The DUF6894 domain-containing protein poses a problem of mixed chemistry. Its site combines a helix, strands and a loop, with nonpolar side chains lying among many carboxylates and a few arginines. A binder must cover the greasy surface without stranding the charges around it, which give up water only at a cost. The binder here is a nanobody, and both chains are numbered sequentially, without an antibody numbering scheme. All structures and effects on binding are a prediction model's estimates, presumably reasonable but never measured.

Target sequence: MKRYFFDLRDGDELTPDDEGLELSTMEAVQEEAARSLADMARDASRRPHNGAGHRMAIEVRDDTGPVLQAKFTFQIDRLKH

Starting nanobody: QVQLVESGGGVVQTGDSLMLSCTVSGHTFYKYSVGWFRQTPRKQREFVAAIKGFLDYTIYGNSVKGRFTVSRDNAKNMVYLRMNSLKPEDTAVYFCAVASFSVRLKDLEEKADYWGQGTQVTVSS

Modelled complex:
């Protein structure tokens, strides 16, 4: 068991996780990050977005520093008219 | 600018189950942790349960642990409080409140950004 912190990245805005979650395997850490990112992406797709792209991530760290990140880029390119 | 609406309150009998809902309007629901609190006229507000923003992390007050379950449905922007084995002592107005994901759940009451108006739960003997 080790404590991991799941910081939210939304473009340039970072919301740090001060609480963290105890997990026993890197597979569990990866699953939690992926689930969390999917929720972020679903919510983001409901909002109007303009511009070249919108980057979102779950940036995971432990007590010694960064561990992994899961990323999503949302971009709509109009191909007609 | 977030609005919270509790629903599902009512009058039930001792031993019954009831499910409360908290609907969180506005965008960026995933960035909020949600707590449930309850209030009677004679007692100070009591912490019931809380769930972290997008993480699978919950905490419960000692008086409800094992009987109540908090959960969330991010697709519907809703948080639920399932109350089993209800007792007359559970009679109260139940409120939901939200704070930024960055706030520890133990600090949620003190640092809540928004509160709902409450829903009455009455448990008869």
């Amino acid at each position: 068991m080790k404590r991991y912190f799941f910081d939210l990245r939304d473009g340039d805005e970072l919301t740090p996780d001060d609480e963290g979650l105890e997990l026993s395997t890197m597979e569990a850490v990866q699953e939690e990050a992926a689930r969390s990112l999917a929720d972020m992406a679903r919510d983001a797709s409901r909002r109007p977005h303009n511009g070249a792209g919108h980057r979102m991530a779950i940036e995971v760290r432990d007590d010694t520093g960064p561990v992994l990140q899961a990323k999503f880029t949302f971009q709509i390119d109009r191909l007609k008219h | 600018q977030v609005q919270l609406v509790e629903s599902g309150g009512g009058v039930v009998q001792t031993g019954d189950s009831l499910m409360l809902s908290c609907t969180v309007s506005g965008h960026t629901f995933y960035k909020y942790s949600v707590g449930w609190f309850r209030q009677t006229p004679r007692k100070q507000r009591e912490f019931v349960a809380a769930i972290k923003g997008f993480l699978d992390y919950t905490i419960y007050g000692n008086s409800v642990k094992g009987r109540f379950t908090v959960s969330r449905d991010n697709a519907k922007n809703m948080v639920y409080l399932r109350m089993n084995s209800l007792k007359p002592e559970d009679t109260a107005v139940y409120f939901c409140a939200v704070a930024s994901f960055s706030v520890r759940l133990k600090d949620l009451e003190e640092k809540a950004d928004y509160w709902g108006q409450g829903t009455q739960v009455t448990v008869s003997s």

## Mutant 1: F101->L and S102->F

In the binder's CDR3, F101 rests against target L8, T15 and D17, while S102 only grazes target T15, P16 and D18. With F101->L and S102->F, the nanobody is predicted to bind more loosely than the starting design, which is kept. No reliable complex emerges. Leucine may cover less than the flat ring does, or the new phenylalanine may crowd the polar loop.

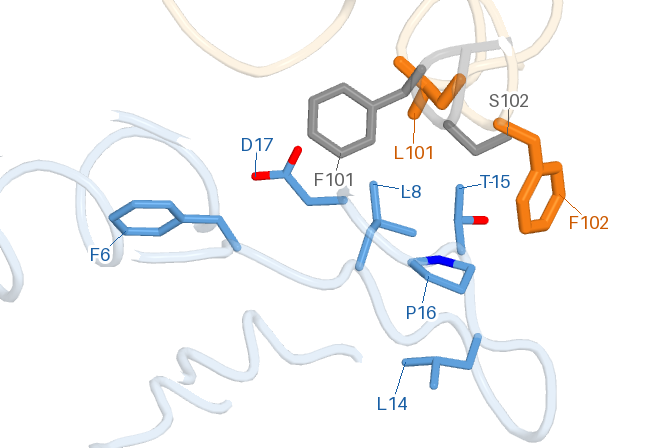
F101->L and S102->F near target L8, T15, P16 and D17, with old side chains gray, new ones orange and target residues blue. The close-ups each come from a single predicted structure, whose polar contacts are dashed; some don't hold up in repeat predictions, and the text doesn't count them.

## Mutant 2: S100->R

S100 in CDR3 just brushes target T15. S100->R may leave the binder about as potent as the best design so far, by prediction, and is not adopted. The arginine forms a salt bridge with target E13, but such a pair may barely repay the cost of shedding water and fixing a flexible side chain.

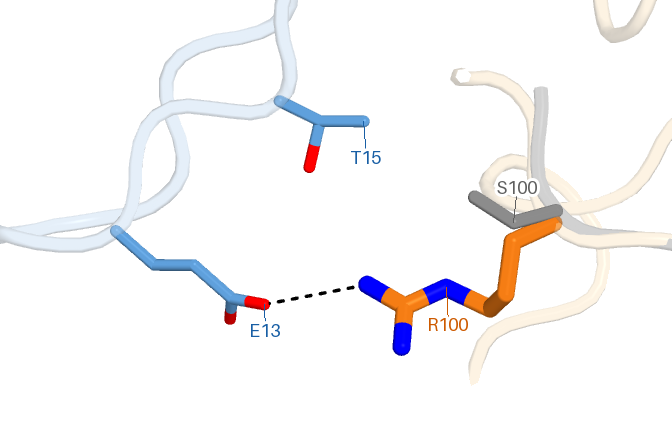
S100->R with target E13 and T15.

## Mutant 3: Y30->F and K111->R

Y30 in CDR1 lies against target L8, M40 and D43, and K111 in CDR3 has no lasting contact. The computed effect of Y30->F with K111->R is about neutral, so neither is retained. Phenylalanine keeps the same neighbours and arginine also stays clear of the target, suggesting that the ring at position 30 matters more than its hydroxyl.

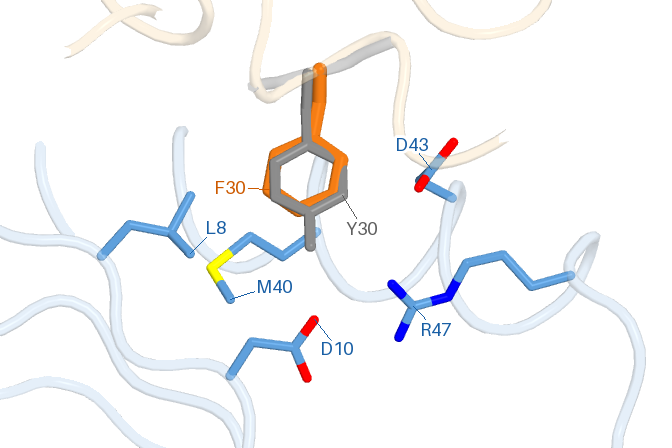
Y30->F with target L8, M40 and D43.

## Mutant 4: K52->L and Y57->M

In CDR2, K52 forms a salt bridge with target E19, while Y57 hydrogen-bonds to that glutamate and leans on it and on target L21. Swapped into the best design so far, K52->L and Y57->M impair predicted binding and are dropped. The model cannot place this mutant with confidence. Both new side chains are nonpolar, which plausibly deprives the carboxylate of its partners.

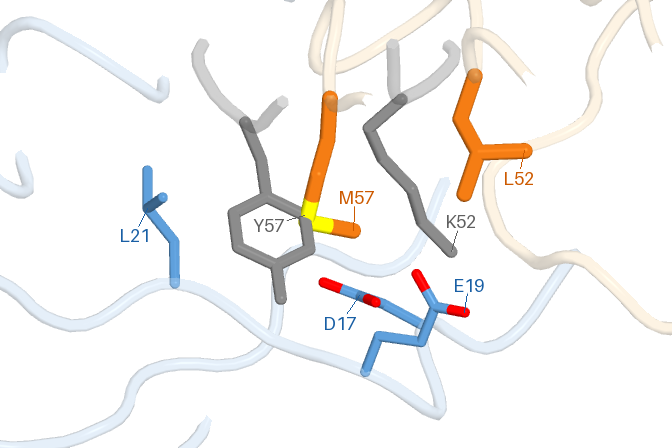
K52->L and Y57->M near target D17, E19 and L21.

## Mutant 5: K31->G and F101->V

K31 in CDR1 pairs with target D10 and E13, and F101 covers target L8, T15 and D17. The mutant bearing K31->G and F101->V is a looser binder in the model than the best design so far, and is set aside. Its position on the target is uncertain. Losing the charge, losing the ring, or both could be responsible.

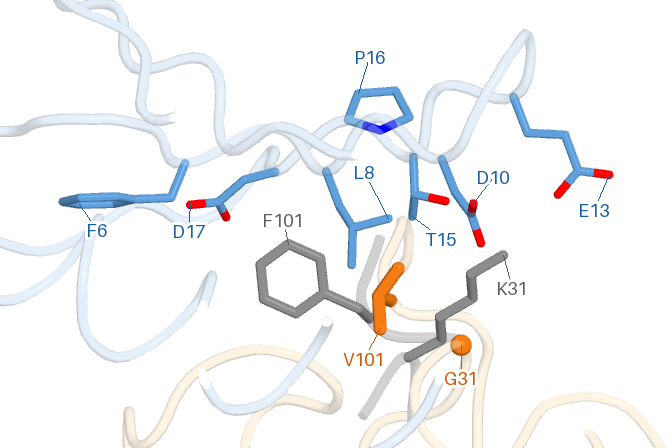
K31->G and F101->V near target L8, D10, E13, T15 and D17.

## Mutant 6: T28->S and F101->Y

T28 in CDR1 makes a backbone hydrogen bond to target D43, and F101 again sits over target L8, T15 and D17. T28->S and F101->Y render the binder more potent in the prediction, and this mutant becomes the best design so far. Serine preserves the backbone bond. Tyrosine preserves the ring's packing and adds a hydrogen bond to the backbone of target F6. That bond is the likelier source of the gain, though the replacements are not tested apart.

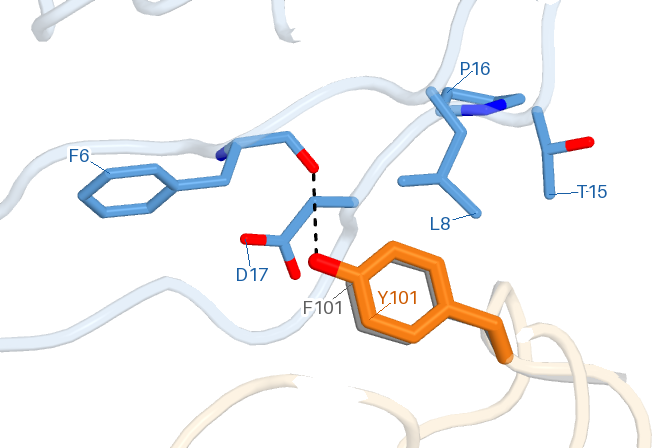
F101->Y with target F6, L8, T15 and D17.

## Mutant 7: Y30->F and F54->L

Y30 touches target L8, M40 and D43, and now also hydrogen-bonds to target D10. F54 in CDR2 meets target L8, S36 and I58. Judged against the best design so far, Y30->F with F54->L is a predicted improvement, and both are carried forward.

F30 gives up the hydrogen bond but reaches target M56. L54 trades target I58 for D39 and M40 on the helix, and makes a backbone hydrogen bond to target S36. Nearby, binder K52 gains a salt bridge with target D17, while binder D56 loses both its bridge to target R35 and its awkward closeness to target E32. Binder Y57 loses its hydrogen bond to target E19. Since Y30->F changes little in mutant 3, a better fit of leucine against the helix is a reasonable but unproven explanation.

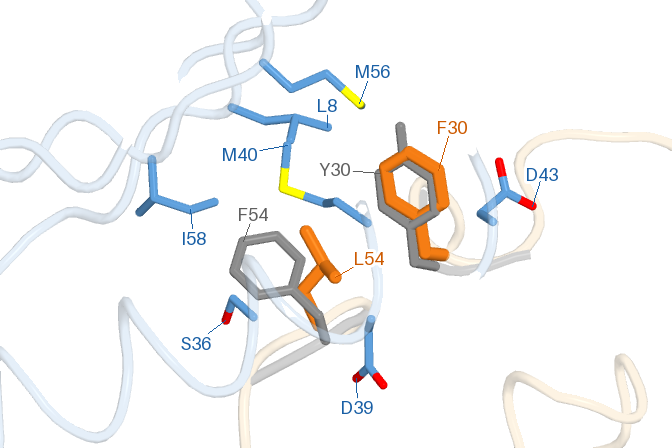
Y30->F and F54->L with target L8, S36, D39, M40, M56 and I58.

## Mutant 8: K52->I and D56->L

K52 bridges to target D17 and lies against target E19, while D56 in CDR2 has a backbone hydrogen bond to target E32. Introducing K52->I and D56->L severely impairs modelled binding, and the pair is discarded. No dependable binding arrangement is found. As in mutant 4, nonpolar side chains are presumably poor company for this charged surface.

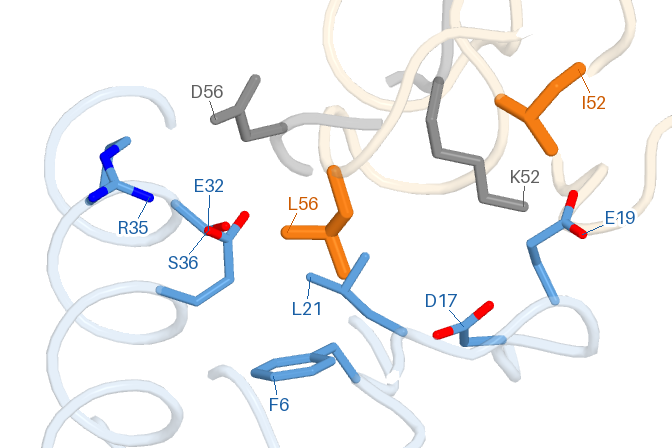
K52->I and D56->L, laid onto the earlier design's pose, near target D17, E19, E32 and R35.

## Mutant 9: L54->I and S102->R

L54 nestles among target L8, S36, D39 and M40, and S102 skims target T15, P16 and D18. With L54->I and S102->R, the binder is predicted to be far looser than the best design so far, which stands. The complex is too uncertain to read contacts from. Isoleucine branches closer to the backbone and may fit badly, while arginine may be too long despite the attractive acids nearby.

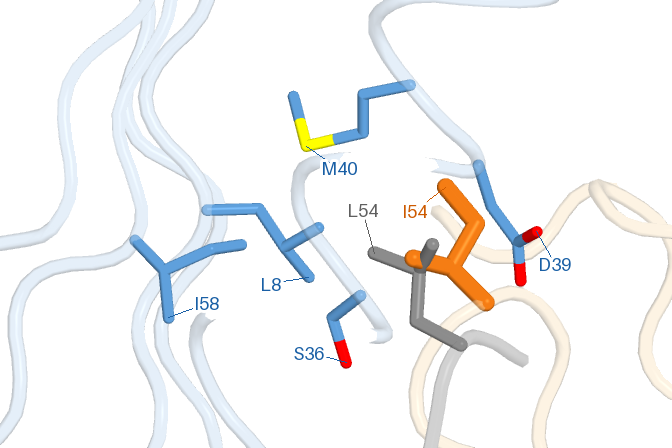
L54->I with target L8, S36, D39, M40 and I58.

## Mutant 10: K31->Y and Y101->G

K31 pairs with target D10 and E13. Y101 covers target L8, T15 and D17 and bonds to the backbone of target F6. K31->Y and Y101->G are expected to make the binder much less potent, and neither is kept. The model settles on no convincing complex. Like mutant 5, this one removes the lysine and the ring together, so their contributions cannot be separated.

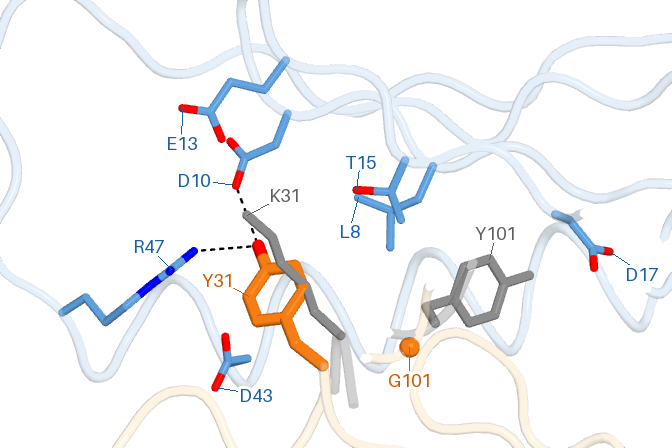
K31->Y and Y101->G near target L8, D10, E13, T15 and D17.

## Mutant 11: F30->Y and Y101->F

F30 contacts target L8, M40, D43 and M56, and the hydroxyl of Y101 reaches the backbone of target F6. The predicted effect of F30->Y with Y101->F is roughly neutral, and the best design so far is unchanged. Y30 lies against target D39, M40 and D43, and F101 keeps its packing without the hydrogen bond. Binder K31 loses its salt bridges, but binder S28 and L55 gain hydrogen bonds to target D43 and R35, respectively. These shifts may offset one another.

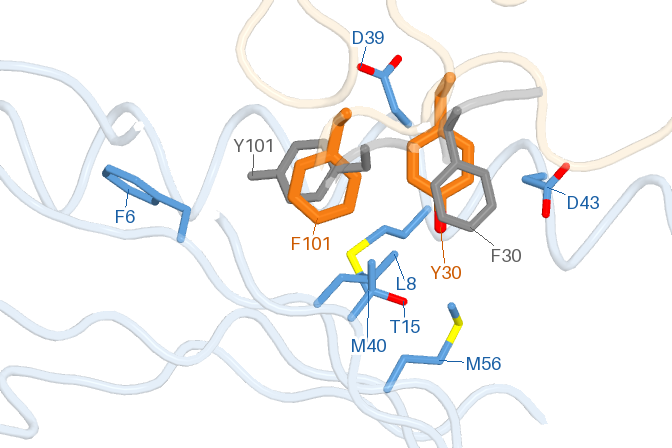
F30->Y and Y101->F with target F6, L8, T15, D39, M40 and D43.

## Mutant 12: F29->R and L105->I

F29 in CDR1 makes only glancing contact with target D43, and L105 in CDR3 has a backbone hydrogen bond to target E19. Placed in the best design so far, F29->R and L105->I sharply impair predicted binding and are rejected. No trustworthy complex results, and the old contacts do not explain so large a loss. Phenylalanine at this point in CDR1 commonly points inward, so arginine may unsettle the loop.

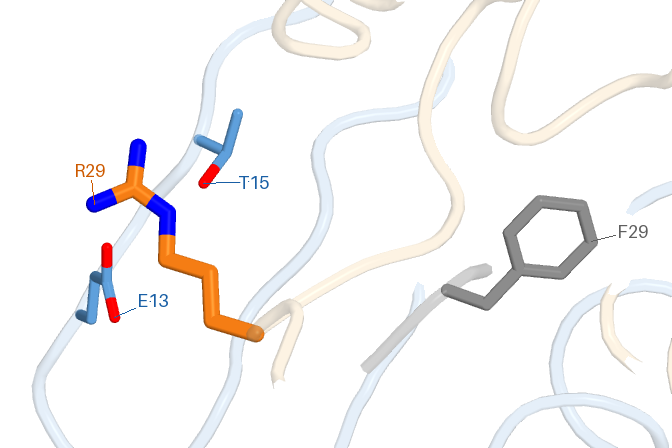
F29->R, laid onto the earlier design's pose, with target E13 and T15.

## Mutant 13: L54->I and Y57->G

L54 sits among target L8, S36, D39 and M40, and Y57 lies across target E19 and L21. The mutant with L54->I and Y57->G is computed to bind more loosely than the best design so far, and is not pursued. I54 retains target S36 and D39 but loses L8, M40 and the backbone hydrogen bond. G57 scarcely reaches target L21. Thinner packing at either position could explain the decline.

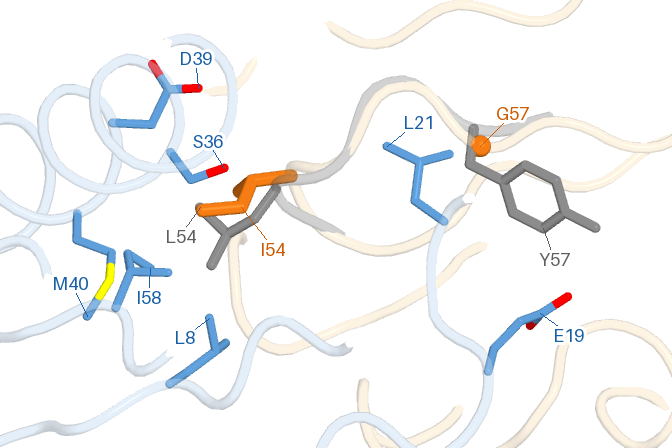
L54->I and Y57->G with target L8, E19, L21, S36, D39 and M40.

## Mutant 14: S102->Q

S102 still only grazes target T15, P16 and D18. S102->Q renders the binder more potent according to the model, giving a new best design so far. Glutamine settles against target P16 and D18 and hydrogen-bonds to D18, and the two backbones also form a hydrogen bond. This lone replacement can take the credit. A neutral amide apparently has the reach that serine lacks, with less bulk than the phenylalanine and arginine tried here in paired replacements.

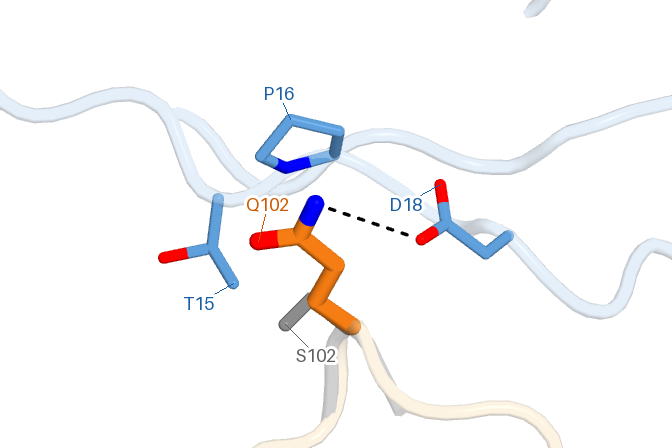
S102->Q with target T15, P16 and D18.

## Mutant 15: Y101->F and Q102->S

Y101 bonds to the backbone of target F6, and Q102 holds target P16 and D18. Against the best design so far, the effect of Y101->F with Q102->S is a large predicted reduction, so both are declined. The ring keeps its packing, but the hydrogen bonds of both positions vanish. Binder K52 also switches from target D17 to E19, and binder L54 loses target M40. Undoing the glutamine probably explains part of the loss. The hydroxyl may matter too, although mutant 11 tolerates its absence in a different setting.

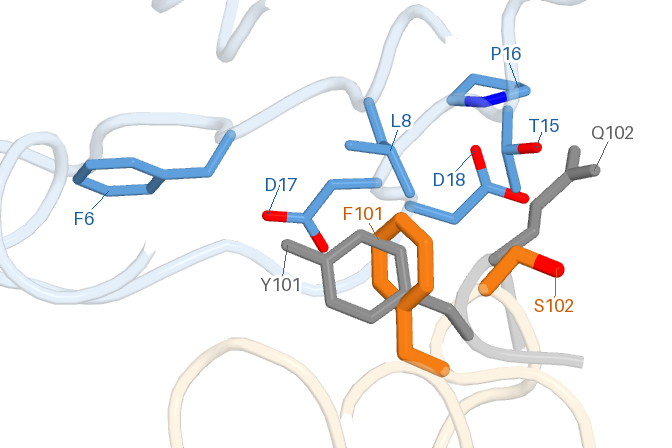
Y101->F and Q102->S with target F6, T15, P16, D17 and D18.

## Mutant 16: S33->N and D56->T

S33 in CDR1 has no persistent contact, and D56 makes a backbone hydrogen bond to target E32. Swapped in together, S33->N and D56->T boost predicted binding, and the mutant becomes the best design so far. N33 likewise stays off the target. T56 keeps the backbone bond and adds hydrogen bonds to target E32 and R35, while binder Y57 regains its bond to target E19. A hydroxyl can both donate and accept, so it plausibly suits these opposite charges better than a carboxylate does. An indirect contribution from N33 remains possible.

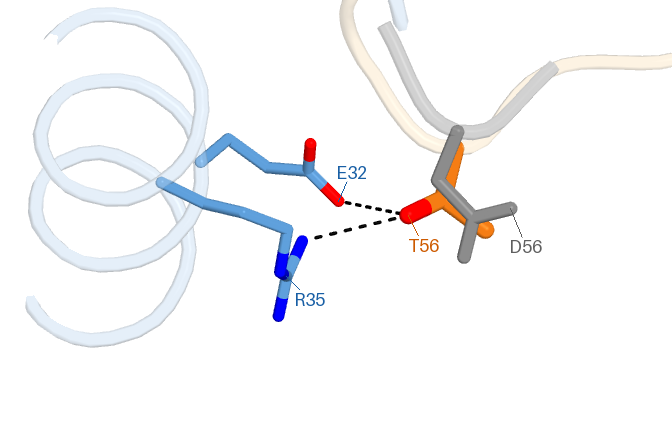
D56->T with target E32 and R35.

## Mutant 17: L54->A and L105->M

L54 contacts target L8, S36, D39 and M40, and L105 makes its backbone hydrogen bond to target E19. With L54->A and L105->M, the nanobody is predicted to be a far looser binder than the best design so far, and both are left out. A54 touches only target S36, while M105 keeps the backbone bond and leans on target E19. Hydrogen bonds from binder T56, Y57 and Q102 are lost as well. The space vacated by leucine is the likelier cause, though methionine is not cleared.

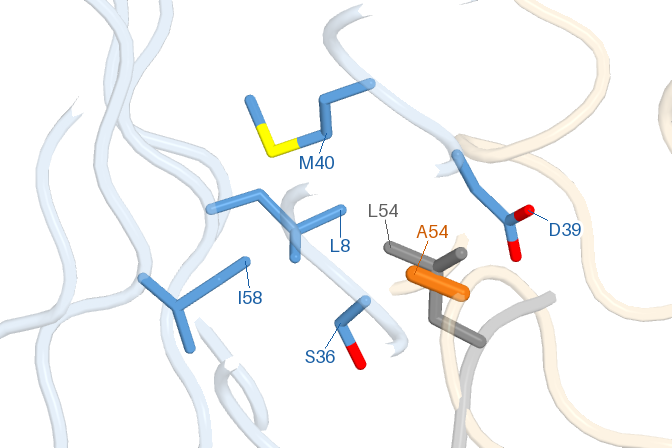
L54->A with target L8, S36, D39 and M40.

## The resulting design

Mutant 16 is the best overall, with a confidently modelled interface and far stronger predicted binding than the starting nanobody. It carries T28->S, Y30->F, S33->N, F54->L, D56->T, F101->Y and S102->Q.

Final nanobody: QVQLVESGGGVVQTGDSLMLSCTVSGHSFFKYNVGWFRQTPRKQREFVAAIKGLLTYTIYGNSVKGRFTVSRDNAKNMVYLRMNSLKPEDTAVYFCAVASYQVRLKDLEEKADYWGQGTQVTVSS

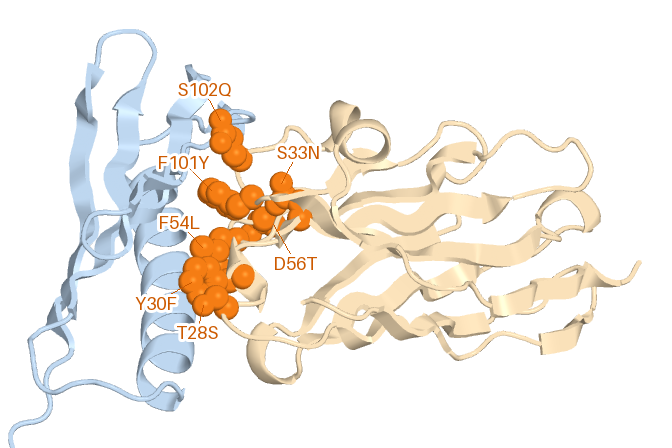
The whole final complex, with the target pale blue, the binder pale orange and side chains that differ from the start as orange spheres.

## What the target wants

The predictions favor a nonpolar centre around target L8 and M40, supplied by an aromatic ring at binder position 30, leucine at 54 and another ring at 101, preferably tyrosine for its bond to the backbone of target F6.

Around that centre they favor polar partners. Glutamine at binder position 102, the clearest single gain, engages target D18, and threonine at 56 serves target E32 and R35. Lysines at binder positions 31 and 52 face the acids of the target's strand and loop, and tyrosine at 57 covers target E19 and L21.

On evidence mostly from paired replacements, the predictions discourage losing the ring at binder position 101 or 57, putting isoleucine or alanine at 54, replacing the lysines with uncharged residues, putting phenylalanine or arginine at 102, and disturbing binder F29 and L105 together. Extra positive charge alone, as at binder position 100, brings no predicted gain on this acidic site.